# Mutating a nanobody against an Ada metal-binding domain

The nanobody covered a mixed surface on a bacterial Ada metal-binding domain-containing protein, where strand leucines and hydrophobic loop residues lay beside acidic side chains from helices and a loop. None of these binders was made or assayed, so all structures and binding effects are computed predictions.

Target sequence: MKAWTLLGADGQTYPSPVPGLLGGHRKSRIYGRLDCPVALRAIARGGYVKERVFFLDEATARAAGYRPCARCMEEAYREWKVDLPCGGEFIR

Starting nanobody: QVQLQESGGGLVQAGGSLRLSCAVSGITSSTYYAYWYRQAPGKQRELVAIISSYGGTGYADSAKGRFTISRDNTKNTVYLQMDNLKPEDTAVYYCNAYYRSTYYWGQGTQVTVSS

A model of the two together, with the target as the first chain:
């Protein structure tokens, strides 16, 4: 039986029987698609790997305080922005 | 309002196949996550398969290699193709979606696999 190490809504890791569908960056608190070209290039250079985390789904990433990548998840990012409780915006 | 309606369940002999459908209404885009869960009598509900808004998929070990989740965005429908069915796959199967911070559930469809 395989178990995947994912990051939960509380920011703690847990073993999951299902692999995660999203990757995240622990320091920037941004999540995105596993095939994001920006993330893949950063991983190839070796500088991003230590901060990479994985989420089951968008609900978990959002509950953990991560926001969608404005580049690879543009539609999710626009919907996230509309749902903000105040007018602040930041983009990476 | 968002509604999910499952169909395609029924009785099938072991080794057979079924395709479950989940018709999604009230969402006009493909920006939701979709899930298939199942619950057998006396057991906890378990995640079987997940498909992201971007088409990525994940499967529980019990389903991998036999089940395929897919979506047809033109029909706004999510599918679970179940092949090589076993009696232990007998359960009520639930469609679930996550959209704009809210979960939505279907009412479930019964799948019964006879030996």
């Amino acid at each position: 039986m395989k178990a995947w190490t994912l990051l939960g809504a509380d920011g703690q890791t847990y073993p999951s029987p299902v692999p995660g569908l999203l990757g995240g960056h622990r320091k920037s608190r941004i999540y995105g698609r596993l095939d994001c070209p920006v993330a893949l290039r950063a991983i190839a250079r070796g500088g991003y790997v230590k901060e990479r985390v994985f989420f089951l789904d968008e609900a978990t990433a959002r509950a953990a305080g991560y926001r969608p990548c404005a580049r690879c998840m543009e539609e999710a990012y626009r919907e996230w922005k509309v749902d903000l409780p105040c007018g602040g915006e930041f983009i990476r | 309002q968002v509604q999910l309606q499952e169909s395609g369940g029924g009785l099938v002999q072991a080794g057979g196949s079924l395709r479950l459908s989940c018709a999604v209404s009230g969402i006009t885009s493909s920006t939701y996550y979709a899930y298939w869960y199942r619950q057998a009598p006396g057991k906890q509900r378990e995640l079987v398969a997940i498909i992201s808004s971007y088409g990525g998929t994940g499967y529980a070990d019990s389903a991998k290699g036999r089940f395929t989740i897919s979506r047809d965005n033109t029909k706004n429908t999510v599918y679970l193709q179940m092949d090589n069915l076993k009696p232990e796959d007998t359960a009520v199967y639930y469609c679930n979606a996550y959209y704009r911070s809210t979960y939505y559930w279907g009412q479930g469809t019964q799948v019964t696999v006879s030996s």

Residues are numbered sequentially along each chain, without an antibody numbering scheme. A script chose the mutations, and each trial was compared with the parent sequence, the best design up to that point.

## Trial 1: Tyr54 to Phe

Mutating the binder's Tyr54 to Phe in CDR2 left predicted binding essentially unchanged. Both rings rested against the target's Arg33 and Met73, suggesting that the hydroxyl contributed little here. The starting design remained the parent sequence.

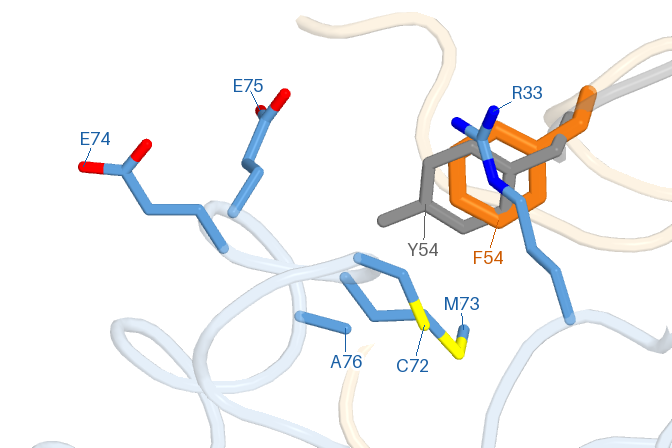
Tyr54 to Phe near target Arg33 and Met73, with the old side chain in gray, the new one in orange and target residues in blue. Dashes in these pictures mark polar contacts in a single prediction; the description keeps to bonds found in a majority of the models.

## Trial 2: Gly56 to Ala and Tyr59 to Ser

Gly56 to Ala and Tyr59 to Ser, both in CDR2, together gave a predicted gain. Before and after, binder position 56 only grazed target Leu21, and position 59 only grazed target Pro17, Val18 and Pro19. The new contacts came from the framework's Asp61, which packed against target Lys2 and formed a backbone-to-backbone hydrogen bond with target Pro17. The pair may have let this edge settle closer, though neither mutation could be credited alone. Both were carried forward.

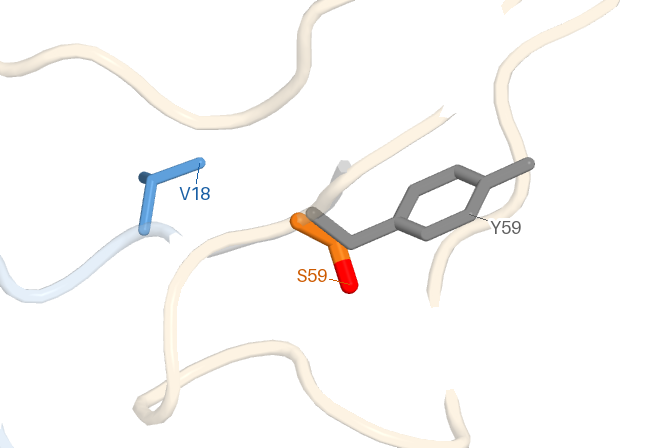
Tyr59 to Ser beside target Val18.

## Trial 3: Tyr33 to Trp

With Tyr33 mutated to Trp in CDR1, the nanobody was predicted to bind far better. Tyrosine had lain against the target's Asp57 and Glu58. Tryptophan kept those contacts, reached target Leu21 and Leu22, and hydrogen-bonded to Glu58. The indole probably suited this boundary between hydrophobic and acidic surface because it combines a broad nonpolar face with an NH donor. Trp33 joined the parent sequence.

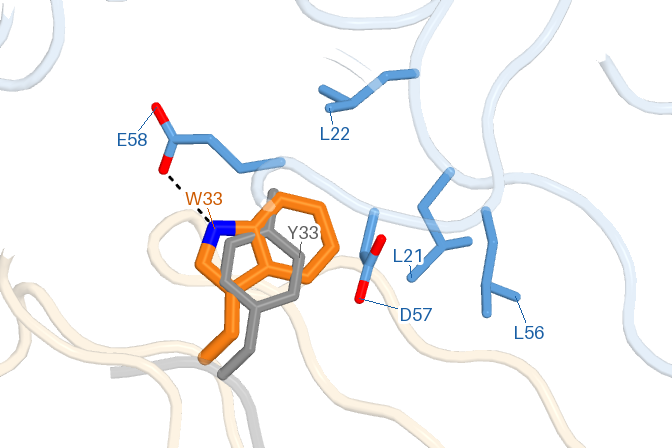
Tyr33 to Trp among target Leu21, Leu22, Asp57 and Glu58.

## Trial 4: Trp33 to Asn and Ser59 to Tyr

Trp33 to Asn in CDR1, paired with Ser59 to Tyr in CDR2, brought a large predicted loss. Asn33 still hydrogen-bonded to target Glu58 but gave up all the indole's packing, while Tyr59 remained as peripheral as serine. Binder Ile50 also lost target Leu56, and binder Asp61 lost target Lys2. The hydrogen bond alone seemed a poor substitute for the ring, although Tyr59 may have shared in the cost. Neither mutation was kept.

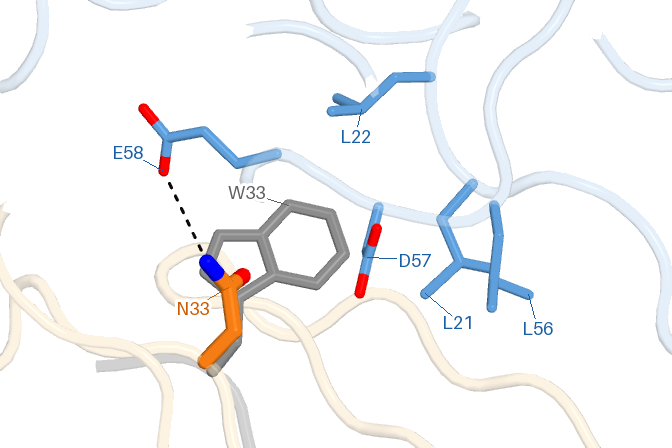
Trp33 to Asn with target Leu21, Leu22, Asp57 and Glu58.

## Trial 5: Tyr54 to Phe and Tyr99 to Arg

Combining Tyr54 to Phe in CDR2 with Tyr99 to Arg in CDR3 was predicted to strengthen binding. Phe54 retained packing on the target's Leu22 and Arg33, but lost tyrosine's contact with Met73 and its hydrogen bond to the Leu21 backbone. Where Tyr99 had made no lasting contact, Arg99 formed a salt bridge with target Glu79. Binder Arg100 also regained the salt bridge to target Asp83 seen in the starting design.

Charge pairing was the likelier source of the gain, since Phe54 had been neutral earlier, though in a different parent sequence. Both mutations were carried forward.

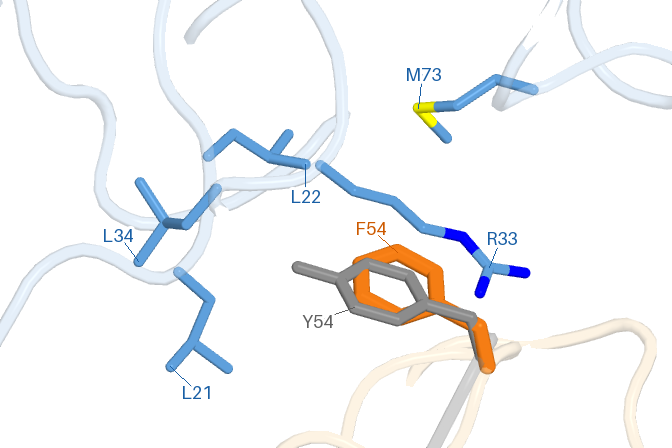
Tyr54 to Phe near target Leu21, Leu22, Arg33 and Met73.

## Trial 6: Ser101 to Thr

Ser101 to Thr in CDR3 made no appreciable difference to predicted binding. Neither side chain stayed in contact with the target, so the added methyl group apparently had nothing to engage. The parent sequence kept serine.

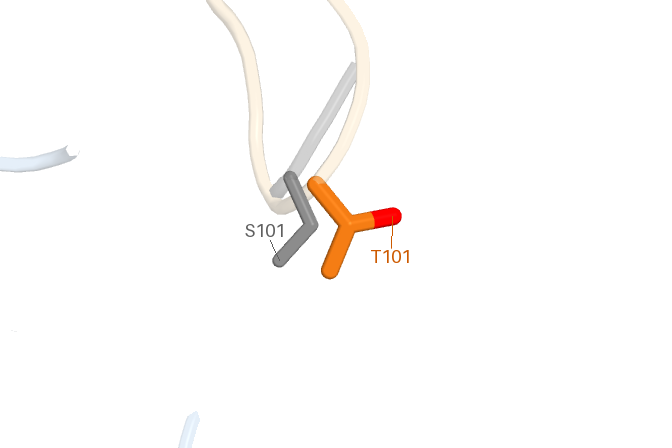
Ser101 to Thr, with no target residue close enough to be drawn.

## Trial 7: Phe54 to Arg and Tyr98 to Phe

The variant carrying Phe54 to Arg in CDR2 and Tyr98 to Phe in CDR3 was predicted to bind much worse. It could not be placed reliably on the target. In the parent sequence, Phe54 had covered target Leu22 and Arg33, and Tyr98 had covered target Glu58 and Ala59. A positive charge next to Arg33 may have been repelled, but the two mutations were not separated, and both were dropped.

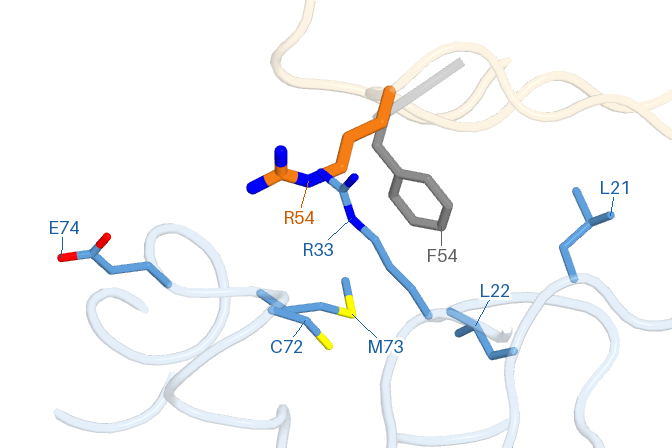
Phe54 to Arg, overlaid on the parent's pose near target Leu22, Arg33 and Met73.

## Trial 8: Arg100 to Pro

Arg100 to Pro in CDR3 was predicted to weaken binding greatly. Arginine had packed against target Glu79 and paired with Asp83, whereas proline only brushed target Asp10 in a shifted pose. Proline removed the charge and constrained the loop's backbone, and either could have contributed. Arg100 was retained.

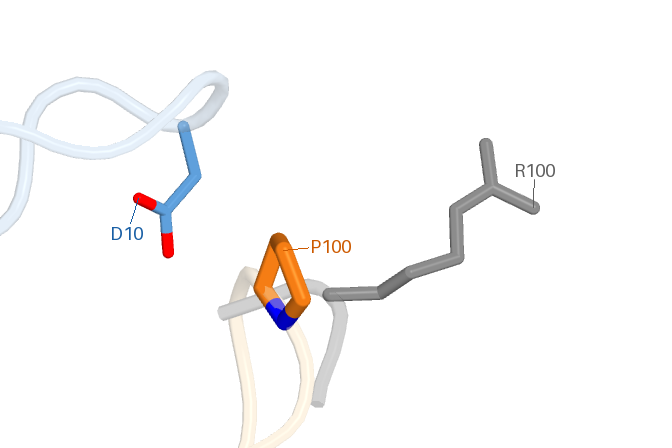
Arg100 to Pro near target Asp10, with the old binder overlaid on the new pose.

## Trial 9: Arg99 to Asp

A large predicted loss followed the mutation of Arg99 to Asp in CDR3. The salt bridge to target Glu79 disappeared, aspartate found no stable partner, and the nanobody adopted a different pose. A carboxylate was probably unwelcome beside this acidic helix, consistent with the reading of trial 5. Arg99 stayed.

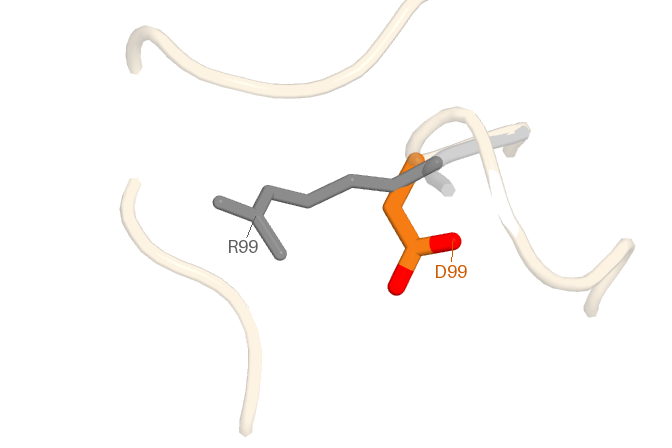
Arg99 to Asp, with the old binder overlaid on the new pose and no target residue near enough to draw.

## Trial 10: Phe54 to Asn

Mutating Phe54 to Asn in CDR2 left a nanobody predicted to bind far worse. No dependable pose emerged, so its new contacts were unknown. A short, polar amide presumably could not replace a ring lying against the target's Leu22 and Arg33. The mutation was discarded.

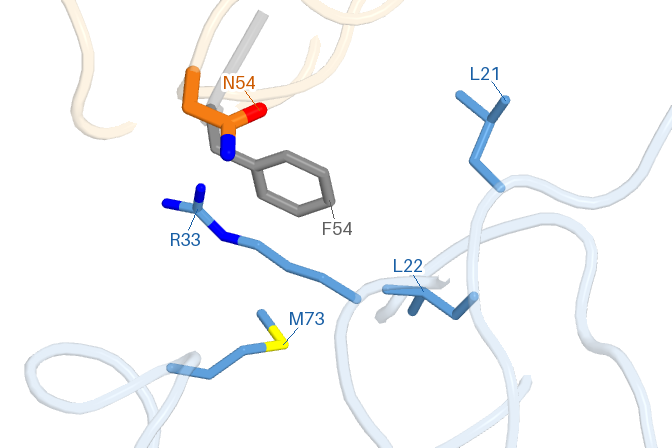
Phe54 to Asn, overlaid on the parent's pose beside target Leu21, Leu22, Arg33 and Met73.

## Trial 11: Tyr103 to Glu

Tyr103 to Glu in CDR3 produced a large predicted loss. Tyrosine had rested on target Ala59, and the variant had no well-defined placement. Glutamate removed an aromatic surface and added negative charge near the target's Asp57 and Glu58, both plausible costs. The parent sequence kept Tyr103.

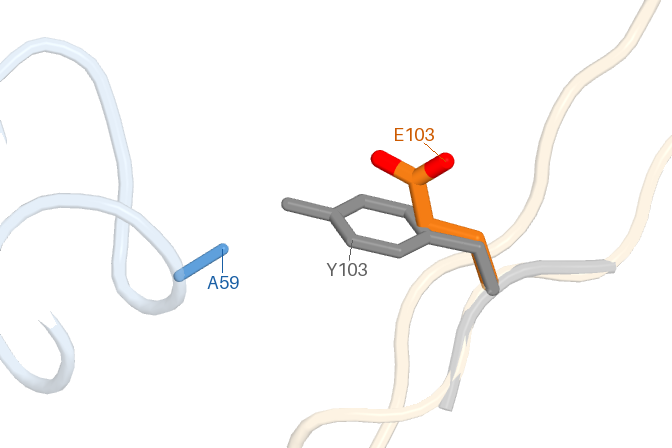
Tyr103 to Glu, overlaid on the parent's pose next to target Ala59.

## Trial 12: Arg100 to Asn

With Arg100 mutated to Asn in CDR3, the design was predicted to bind worse. Asparagine only skimmed target Glu79 and Asp83, losing arginine's packing and salt bridge. Reach and charge therefore appeared to matter, while the milder loss than with proline suggested that proline had also disturbed the loop. Asn100 was not adopted.

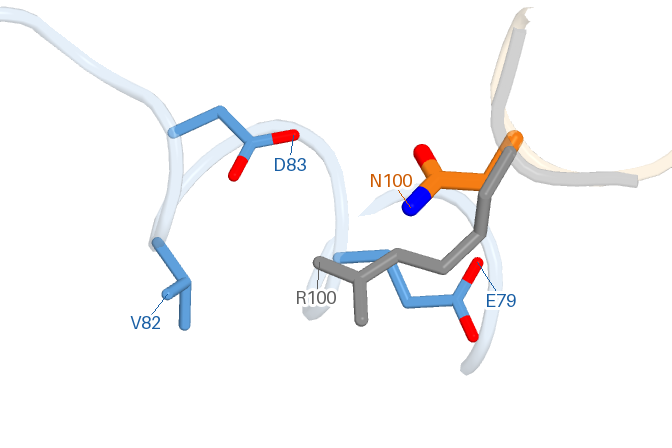
Arg100 to Asn facing target Glu79, Val82 and Asp83.

## Trial 13: Tyr98 to His and Arg100 to Ser

Two CDR3 mutations, Tyr98 to His and Arg100 to Ser, were together predicted to weaken binding sharply. His98 kept target Ala59 but lost Glu58, and Ser100 held neither Glu79 nor Asp83 on the target. The pose shifted, separating binder Ala56 from target Leu21 and binder Tyr103 from target Ala59. Shortening both side chains probably loosened CDR3's hold, and neither was kept.

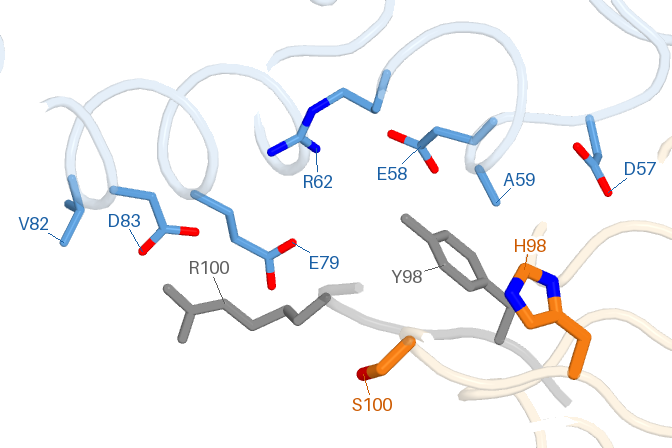
Tyr98 to His and Arg100 to Ser near target Glu58, Ala59, Glu79 and Asp83.

## Trial 14: Trp33 to Asn and Arg100 to Asn

Pairing Trp33 to Asn in CDR1 with Arg100 to Asn in CDR3 gave a large predicted loss. Asn33 made only glancing contact with target Glu58, as did Asn100 with target Glu79, and binder Ala56 left target Leu21. Asn100 alone had cost less, which suggested that removing the indole's packing and hydrogen bond added a penalty of its own. The parent sequence was unchanged.

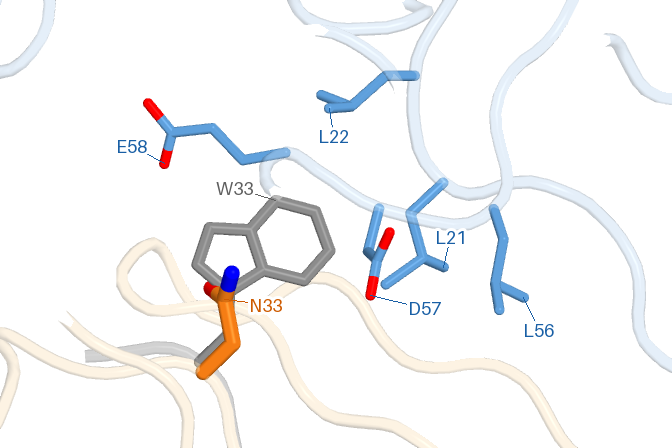
Trp33 to Asn beside target Leu21, Leu22, Asp57 and Glu58.

## Trial 15: Tyr35 to Asn

The nanobody was predicted to bind much worse after Tyr35 was mutated to Asn in CDR1. Tyrosine had both packed against and hydrogen-bonded to target Asp57, whereas the variant yielded no trustworthy pose. Asparagine can donate hydrogen bonds too, but was probably too short to do the same job. Tyr35 stayed.

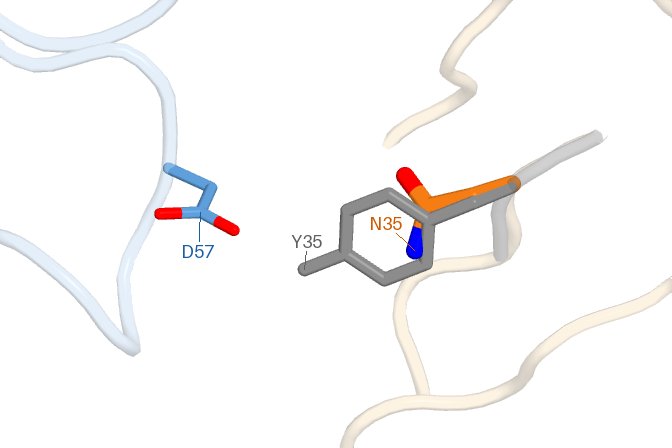
Tyr35 to Asn, overlaid on the parent's pose beside target Asp57.

## Trial 16: Trp33 to Tyr and Gly58 to Thr

Trp33 to Tyr in CDR1, with Gly58 to Thr in CDR2, was predicted to weaken binding. Tyr33 kept target Leu21, Asp57 and Glu58, but lost Leu22 and the hydrogen bond to Glu58. Thr58 turned glycine's faint contacts into packing on target Val18 and Leu21 and a hydrogen bond to the Pro19 backbone. However, binder Ala56 lost target Leu21, and binder Asp61 lost its bond to target Pro17. Threonine's additions apparently did not offset these losses, and both mutations were dropped.

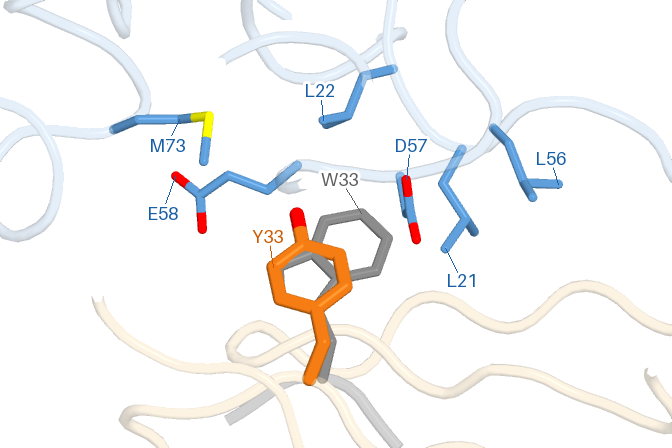
Trp33 to Tyr among target Leu21, Leu22, Asp57 and Glu58.

## Trial 17: Tyr35 to Arg and Gly58 to Leu

A large predicted loss came with Tyr35 to Arg in CDR1 and Gly58 to Leu in CDR2. Arg35 replaced tyrosine's packing and hydrogen bond with a salt bridge to target Asp57. Leu58 went beyond glycine's light touch to pack on target Val18, Leu21 and Leu56, and binder Asp61 gained packing on target Pro17.

Meanwhile, the framework's Leu47 lost target Val18 and Leu56, and binder Ala56 lost target Leu21. Leu58 may simply have displaced existing packing, though Arg35 could also have been responsible. Neither was retained.

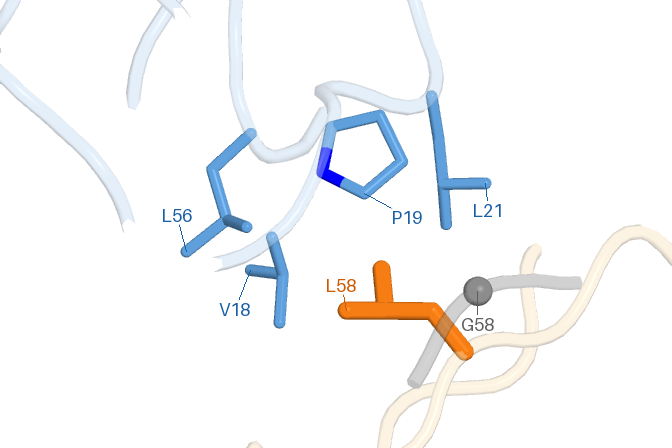
Gly58 to Leu against target Val18, Pro19, Leu21 and Leu56.

## Trial 18: Phe54 to Leu and Tyr98 to Phe

The combination of Phe54 to Leu in CDR2 and Tyr98 to Phe in CDR3 was predicted to bind worse. Leu54 kept target Arg33 but lost Leu22, while Phe98 kept target Ala59 but lost Glu58. Packing also lapsed between binder Ala56, Asp61 and Arg100 and target Leu21, Met1 and Glu79, respectively. The loss was smaller than in trial 7, which shared Phe98, suggesting that position 54 tolerated leucine better than arginine. Both mutations were set aside.

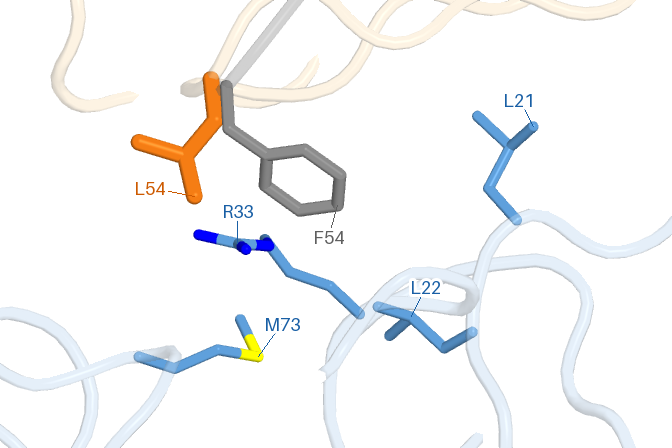
Phe54 to Leu near target Leu21, Leu22, Arg33 and Met73.

## Trial 19: Tyr35 to Trp and Tyr98 to Arg

Tyr35 to Trp in CDR1 and Tyr98 to Arg in CDR3 were jointly predicted to weaken binding severely. The tyrosines had covered the target's Asp57, Glu58 and Ala59, but the variant could not be positioned with confidence. Crowding by the indole or loss of the ring at position 98 was plausible, though no new contacts were available to explain the result. Neither was kept.

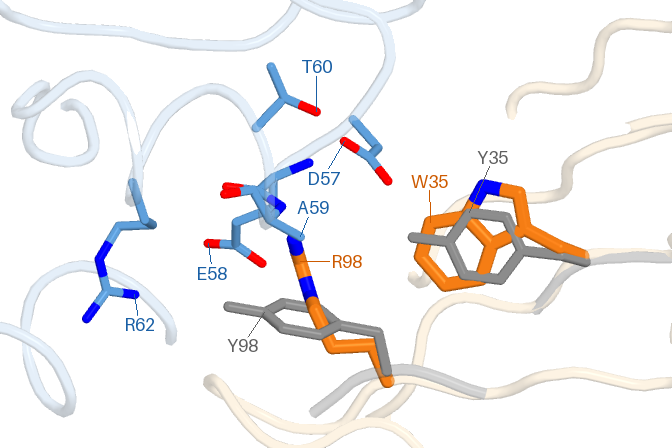
Tyr35 to Trp and Tyr98 to Arg, overlaid on the parent's pose near target Asp57, Glu58, Ala59 and Arg62.

## The resulting design

The best design came from trial 5 and carried Tyr33 to Trp, Tyr54 to Phe, Gly56 to Ala, Tyr59 to Ser and Tyr99 to Arg. It was predicted to bind far better than the starting nanobody, with a confidently modelled interface.

Final sequence: QVQLQESGGGLVQAGGSLRLSCAVSGITSSTYWAYWYRQAPGKQRELVAIISSFGATGSADSAKGRFTISRDNTKNTVYLQMDNLKPEDTAVYYCNAYRRSTYYWGQGTQVTVSS

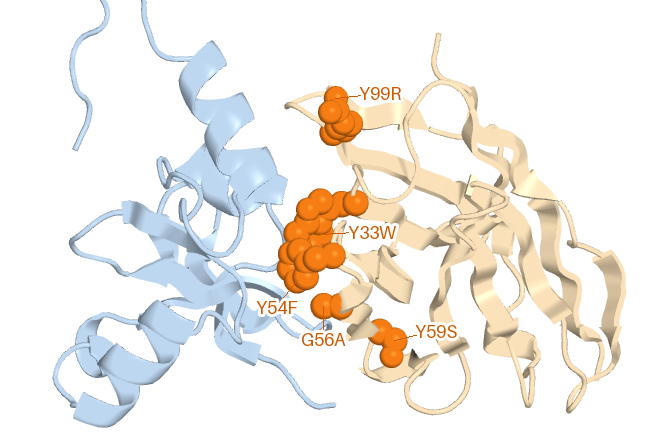
The whole final complex, with the target in pale blue, the binder in pale orange and side chains that differ from the start as orange spheres.

## What the target wants from a binder

The predictions favored aromatic side chains across the middle of the site. Binder Trp33, the clearest single gain, bridged target Leu21 and Leu22 to Asp57 and Glu58. Binder position 35 favored tyrosine against target Asp57, and position 54 favored Phe or Tyr against target Arg33. Binder Tyr98 and Tyr103 covered target Ala59, although position 98 was never mutated alone.

On one side, the predictions favored long, positive side chains at binder positions 99 and 100, paired with target Glu79 and Asp83. On the other, the framework's Leu47 and CDR2's Ile50 supplied hydrophobic packing around target Leu56, while binder Asp61 held target Lys2 and Pro17, helped by the Ala56 and Ser59 pair.

The predictions disfavored acids at binder positions 99 and 103, proline at 100, and small polar replacements for the interface rings. Variants with a larger residue at binder position 58 also fared worse, though each carried a second mutation. Added contacts, even a salt bridge, brought no predicted gain in those variants, where established contacts were lost.